Client: The target is a DUF3553 domain-containing protein: MATKKRLSYRLDRLPVIYPFNRRADNNIQLGDLVYYGPSPEYYGIGEVVRCVEGHCIVDFRGTGMLNIEKDALAMKYLIPIHKLNLGHILKST
The starting design is a 66-residue minibinder: GLPISPREAEVFLSLIELLAAFFSARGRRRGFERYVEMAAREPEMARYVRVNEREIREIPRFYFEQ

Predicted complex (target, then binder):
Amino acid sequence: MATKKRLSYRLDRLPVIYPFNRRADNNIQLGDLVYYGPSPEYYGIGEVVRCVEGHCIVDFRGTGMLNIEKDALAMKYLIPIHKLNLGHILKST
Amino acid sequence: GLPISPREAEVFLSLIELLAAFFSARGRRRGFERYVEMAAREPEMARYVRVNEREIREIPRFYFEQ
Repeated sequence: MATKKRLSYRLDRLPVIYPFNRRADNNIQLGDLVYYGPSPEYYGIGEVVRCVEGHCIVDFRGTGMLNIEKDALAMKYLIPIHKLNLGHILKST
Repeated sequence: GLPISPREAEVFLSLIELLAAFFSARGRRRGFERYVEMAAREPEMARYVRVNEREIREIPRFYFEQ
């Protein structure tokens, strides 16, 4: 039996990104892995299963603190993990 | 130059661990590998992938190989 893998203790390392700091080229597409930028720990990491009118249905599968499965979130809050600009977001020293 | 700060490196490796945990819970090792390859093609992520090749190879073994 596979050991249950929890994400919650790692989620606090994800950069907090508010909508006014979200890059315009962070387009969200079906199948992207995303997180809720303002509070990465709440929803965890989810997979985009549908996009409609500025919102995406994301399947978080209970990976966050709130144990949310599928939920609809506005695209401006969603951060695609593979497109993070860490140097810009974290201000390189 | 070499612009990767300690904070940037720490966050990047945390992302690799999150992805490894996410895909290992689903038995999808190749999904993890594909996401790393996608990141390697992004201009702002590519340098982190190149600098941390060892960790990217070793961390997922910890999650997928029990």
Where do they meet?

Consultant: The binder's first helix lies along a hydrophobic surface including target L14, L33, I45, I81, L86 and L90, with charged residues nearby. Its second helix and the following loop meet the target around H82 to N85. All structures and binding effects here are computed estimates, untested by experiment.

Client: Should I expect L15F + F22H + A25E + M45Y to change binding? Binder L15 touches target L14, F22 touches L33 and I45, M45 touches L84, and A25 has no steady partner.

Consultant: Yes, much for the worse in the prediction, with no reliable pose. Putting polar histidine against hydrophobic residues may contribute, but the replacements aren't separated.

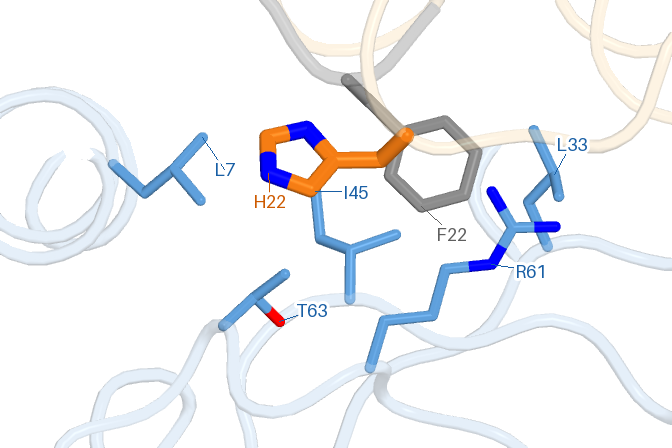
F22H near target L33, I45 and R61, with the old side chain gray, the new one orange and target residues blue. Throughout, dashed lines are the polar contacts of just the one model drawn; the text goes by what most predictions agree on, which may be fewer bonds.

Client: Would you keep M45Y alone, replacing the loop methionine against target L84?

Consultant: Drop it; predicted binding suffers. No convincing complex forms, perhaps because this loop, as it stands, accommodates flexible methionine better than a rigid ring.

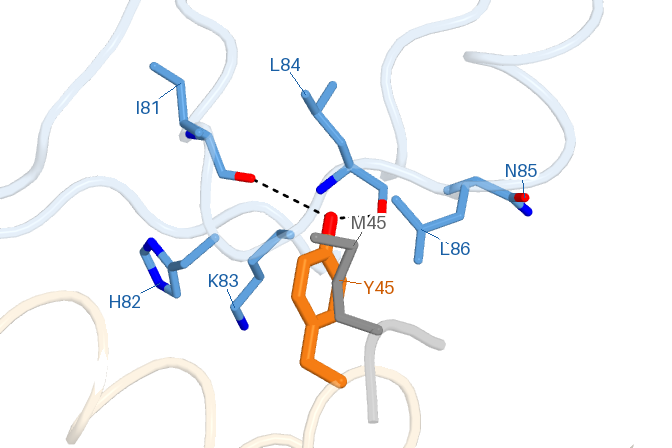
M45Y beside target I81, H82 and L84.

Client: Does A39R improve affinity? That second-helix alanine grazes target H82.

Consultant: No, predicted affinity drops sharply, and the binder's placement becomes uncertain. A long, positive side chain may fit poorly so near target H82 and K83.

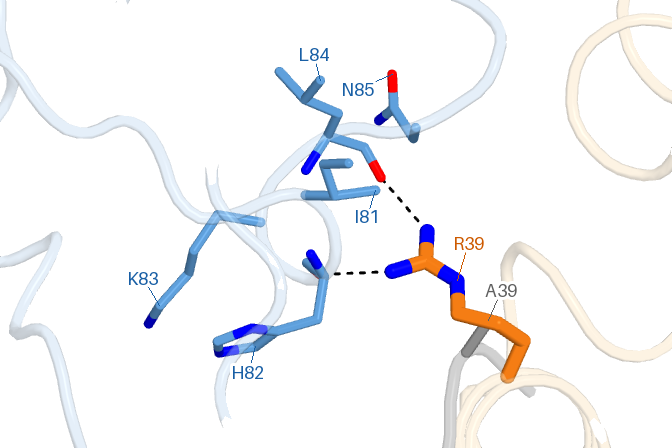
A39R beside target I81, H82 and K83.

Client: Should L18Q leave binding intact? This first-helix leucine rests on target R10, L11, L14 and I45.

Consultant: It changes predicted binding for the better and enters the parent sequence. Q18 keeps target I45 while the binder shifts, bringing its L15 onto target I81 and its L19 onto I45. Salt bridges to target R10, R13 and E47 disappear, so the new packing presumably outweighs them.

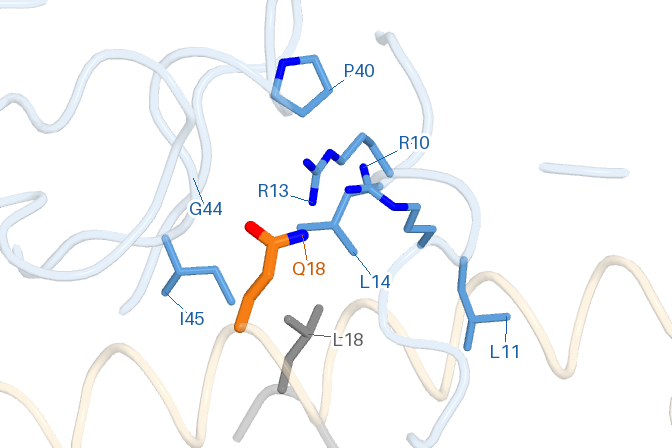
L18Q among target R10, L11, L14 and I45.

Client: Would you keep A39L? In this parent sequence, the alanine has no steady contact.

Consultant: Keep it; modeled binding improves, so it carries forward. Leucine reaches target H82, while binder E42 and E44 settle against target H82 and N85. A moderate hydrophobic side chain probably covers the histidine ring where alanine falls short.

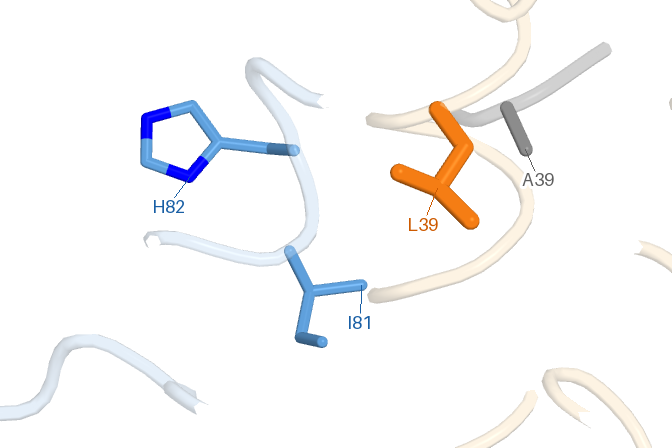
A39L beside target I81 and H82.

Client: Does Q18Y raise affinity? The glutamine now touches target Y9 and I45.

Consultant: No, computed affinity falls steeply. Tyrosine adds packing on target L11 and hydrogen bonds to T63 and the I45 backbone, while binder R26 loses its bond to the target R61 backbone. The contacts don't readily explain so large a loss, though the ring's bulk may disturb the helix's seating.

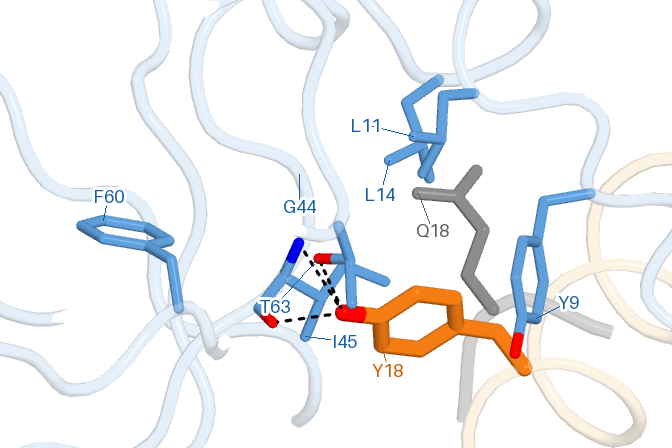
Q18Y among target Y9, L11, I45 and T63.

Client: Will F22Y + R26Y + L39N + E42L alter binding? Binder F22 covers target L33 and I45 to E47, R26 bonds to D59 and R61, L39 and E42 touch H82, and E42 pairs with K83.

Consultant: Predicted binding becomes far worse, with no dependable pose. Removing salt bridges while making packing residues more polar could explain it, though no single replacement can be blamed.

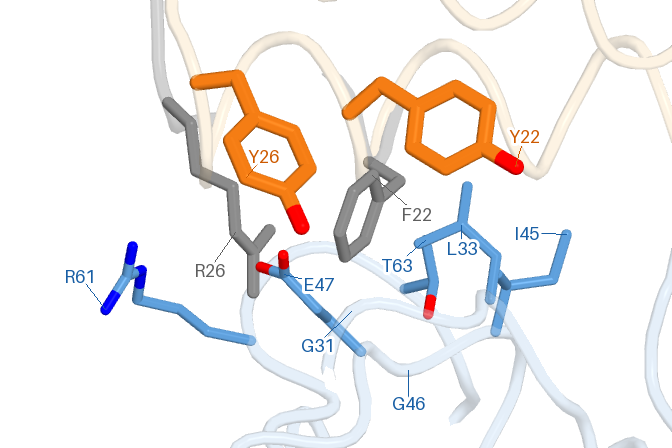
F22Y + R26Y, overlaid on the parent's pose, near target L33, I45, E47 and R61.

Client: Keep or drop E42D? That loop glutamate leans on target H82 and pairs with K83.

Consultant: Drop it; expected binding weakens. The shorter aspartate loses the salt bridge and only brushes target H82, which binder L39 also leaves. Poorer coverage there may outweigh new first-helix contacts with target Y9 and L11.

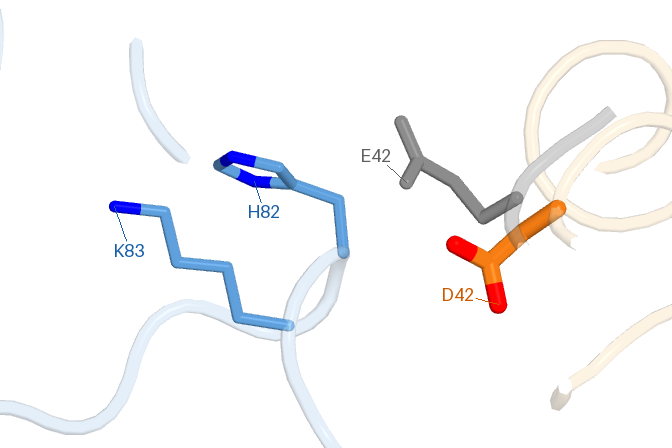
E42D beside target H82 and K83.

Client: Does S14R + Y35L + L39Q + F62I improve affinity? Binder S14 bonds to the target D12 backbone, Y35 contacts L33, I81 and H82, L39 touches H82, and F62 skims K5 and R6.

Consultant: No, predicted affinity drops greatly, and no clear binding mode remains. Losing packing around target L33 and H82 is one possible cause among several.

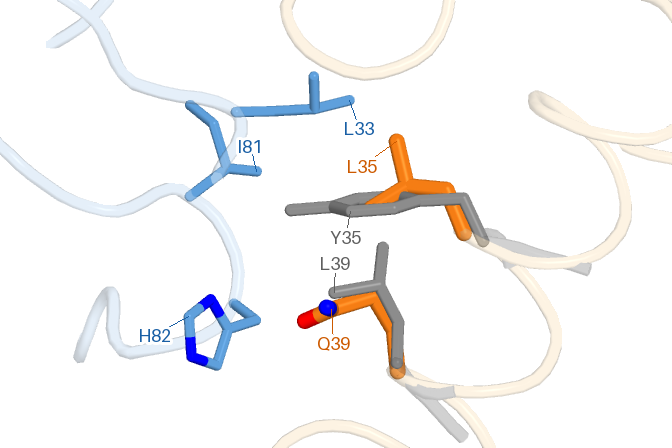
Y35L + L39Q, overlaid on the parent's pose, near target L33, I81 and H82.

Client: Should I expect Y35W to change binding? This second-helix tyrosine sits on target L33 and I81 and hydrogen-bonds to the H82 backbone.

Consultant: Yes, for the worse in the model. Tryptophan touches the same residues without that hydrogen bond, and binder E42 comes off target H82. The larger ring probably fits less neatly.

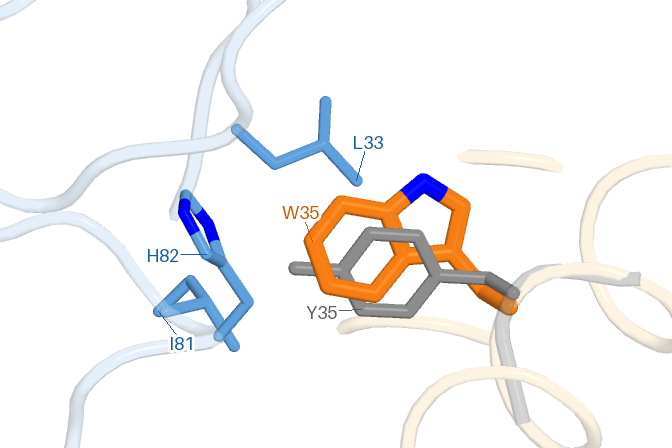
Y35W beside target L33, I81 and H82.

Client: Would you keep A21E + E42S + E44N + M45Y? Binder A21 grazes target G62 and T63, E42 meets H82 and K83, E44 touches N85, and M45 touches L84.

Consultant: Keep it; predicted binding improves, making this the parent sequence. Binder E21 forms a salt bridge with target R6. N44 hydrogen-bonds to target N85 and the K83 and L84 backbone, and Y45 bonds to the target I81 backbone while lying against I81 and H82. Binder S42 gives up the salt bridge, and L39 leaves target H82. Since M45Y alone hurts the starting design, its effect apparently depends on its surroundings; the credit belongs to the group.

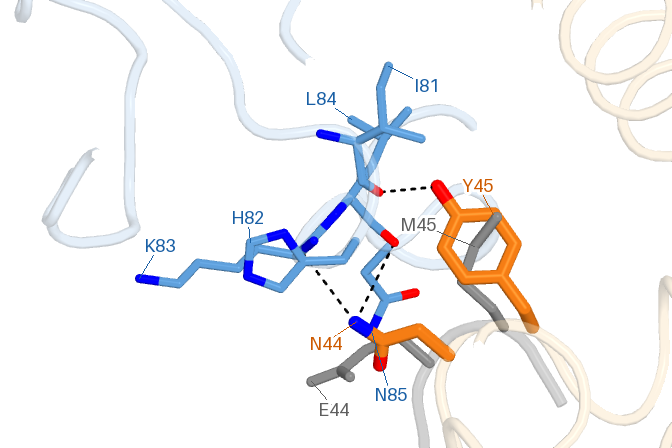
E44N + M45Y along target I81 to N85.

Client: Does E21L + F23L + Y35L + E55F strengthen binding? Binder E21 pairs with target R6, F23 and Y35 touch L33, Y35 also meets I81, and E55 touches Y9.

Consultant: No, modeled affinity is much lower. Binder L21 and L23 keep their partners, but the R6 salt bridge goes, L35 scarcely reaches target L33, and F55 has no steady contact. Lost charge pairing and aromatic packing plausibly combine.

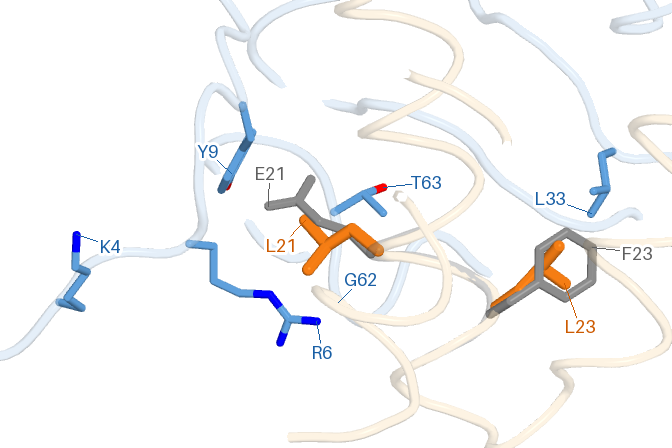
E21L + F23L near target R6 and L33.

Client: Would A25E + Y35S + Y45W + E55L leave binding intact? Binder A25 brushes target R61 and G62, Y35 covers L33 and I81, Y45 holds I81 and H82, and E55 touches Y9.

Consultant: No, predicted binding is far worse, without a trustworthy pose. Replacing both tyrosines may undo the packing around target I81, although this step doesn't isolate them.

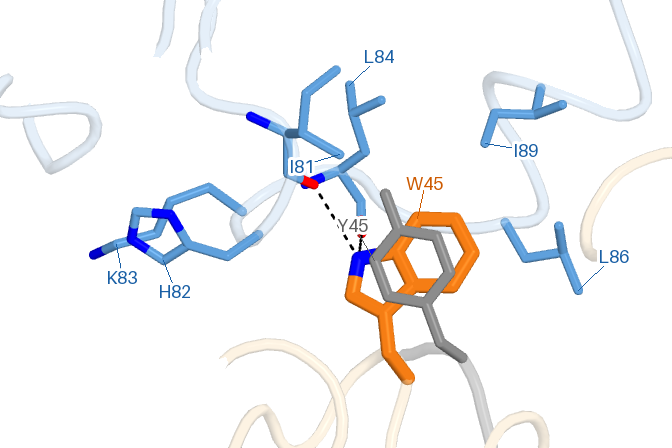
Y45W near target I81, H82 and L84.

Client: Keep or drop E10R + V11Q + E17K + N44E? Binder E10 lies near target D12, V11 touches L86 and L90, E17 bonds to the L7 backbone, and N44 bonds along K83 to N85.

Consultant: Drop it; computed binding suffers badly, and the pose is unresolved. Polar glutamine against leucines and the loss of asparagine's hydrogen-bond donor are both plausible causes.

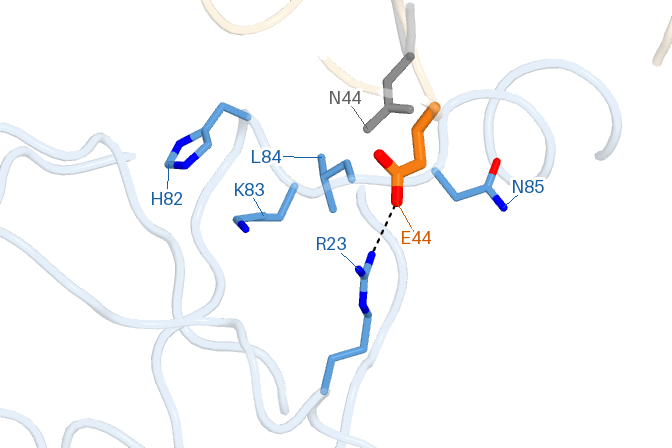
N44E beside target K83, L84 and N85.

Client: Does E10Y improve affinity? The glutamate sits close to target D12, which is also negative.

Consultant: No, predicted affinity is about steady, and the parent sequence stays. Tyrosine removes the like-charge pairing but only skims target R13, suggesting that this position contributes little.

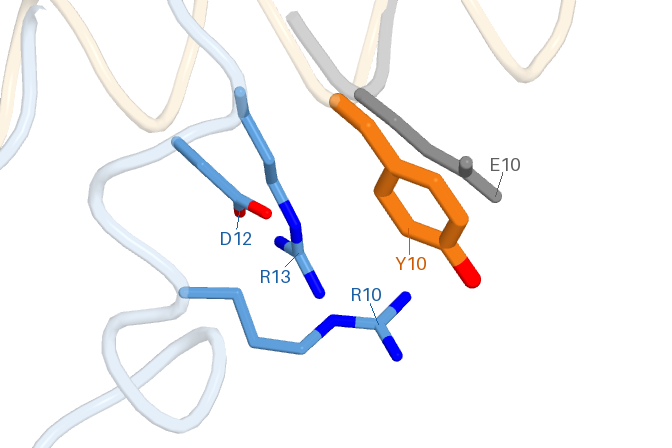
E10Y near target R10, D12 and R13.

Client: Should I expect F22L to change binding? The phenylalanine lies across target L33, I45, G46 and E47.

Consultant: Yes, the prediction is much worse. Leucine touches target T63 instead, the binder shifts, and its V11 and L13 lose target L86 and Y9. The broad, flat ring probably anchors the first helix.

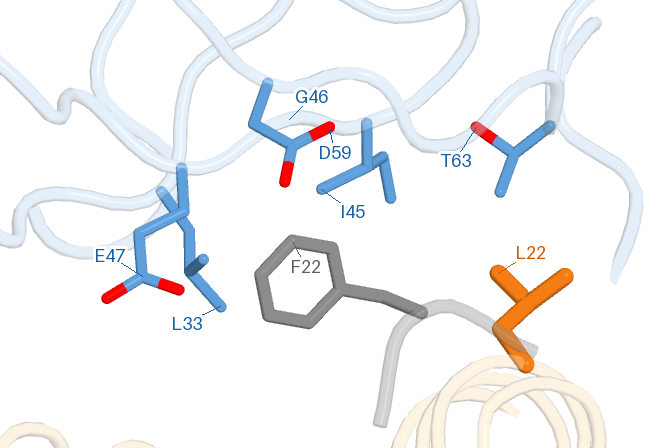
F22L among target L33, I45, E47 and T63.

Client: Would you keep L15I + Q18N + A40R + S42E? Binder L15 touches target L14 and I81, Q18 touches L14 and I45, S42 grazes H82, and A40 has no steady partner.

Consultant: Drop it; predicted binding declines. Binder I15 moves to target L86, N18 meets L11 and I45, E42 pairs with K83, and R40 stays unengaged. Binder L19 also loses target I45, so disturbed central packing may outweigh the added salt bridges.

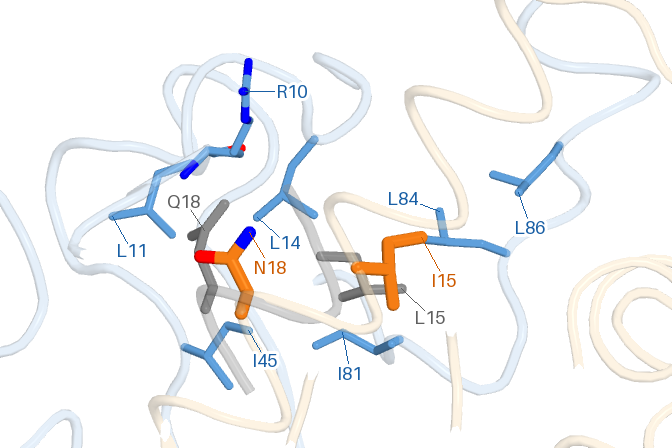
Q18N + L15I among target L11, L14, I45, I81 and L86.

Client: Which design ranks highest overall?

Consultant: The one carrying L18Q + A21E + A39L + E42S + E44N + M45Y, predicted to bind far better than the start, with a confidently modeled interface: GLPISPREAEVFLSLIEQLAEFFSARGRRRGFERYVEMLARSPNYARYVRVNEREIREIPRFYFEQ

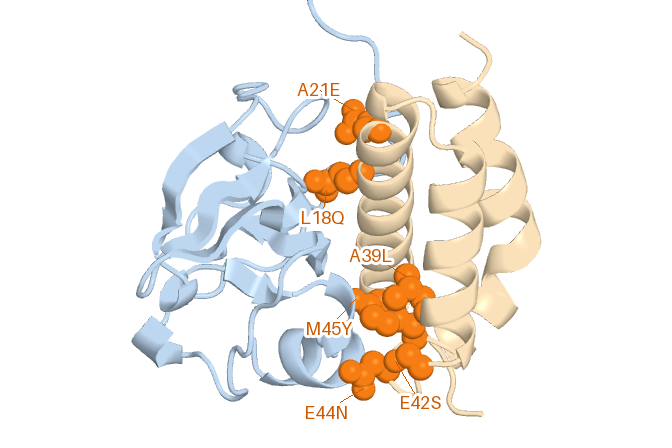
The whole final complex, with the target pale blue, the binder pale orange and side chains that differ from the start as orange spheres.

Client: So what does this target want from a binder?

Consultant: The predictions favor a first helix with phenylalanine at 22 over target L33 and I45, supported by hydrophobic binder residues V11, L15 and L19, and glutamine at 18 rather than leucine or tyrosine. Alongside that packing, binder E21 and R26 complement target R6 and D59.

Around target I81 to N85, they favor tyrosine at binder position 35 and a loop whose N44 and Y45 hydrogen-bond to the target backbone, though that loop is supported only as a set with E21 and S42. Leucine is preferred at 39, even though its contact with target H82 doesn't persist.

They argue against shrinking binder F22 to leucine, putting bigger rings at 18 or 35, and placing arginine at 39 or aspartate at 42. Extra hydrogen bonds or salt bridges alone don't ensure better predicted binding.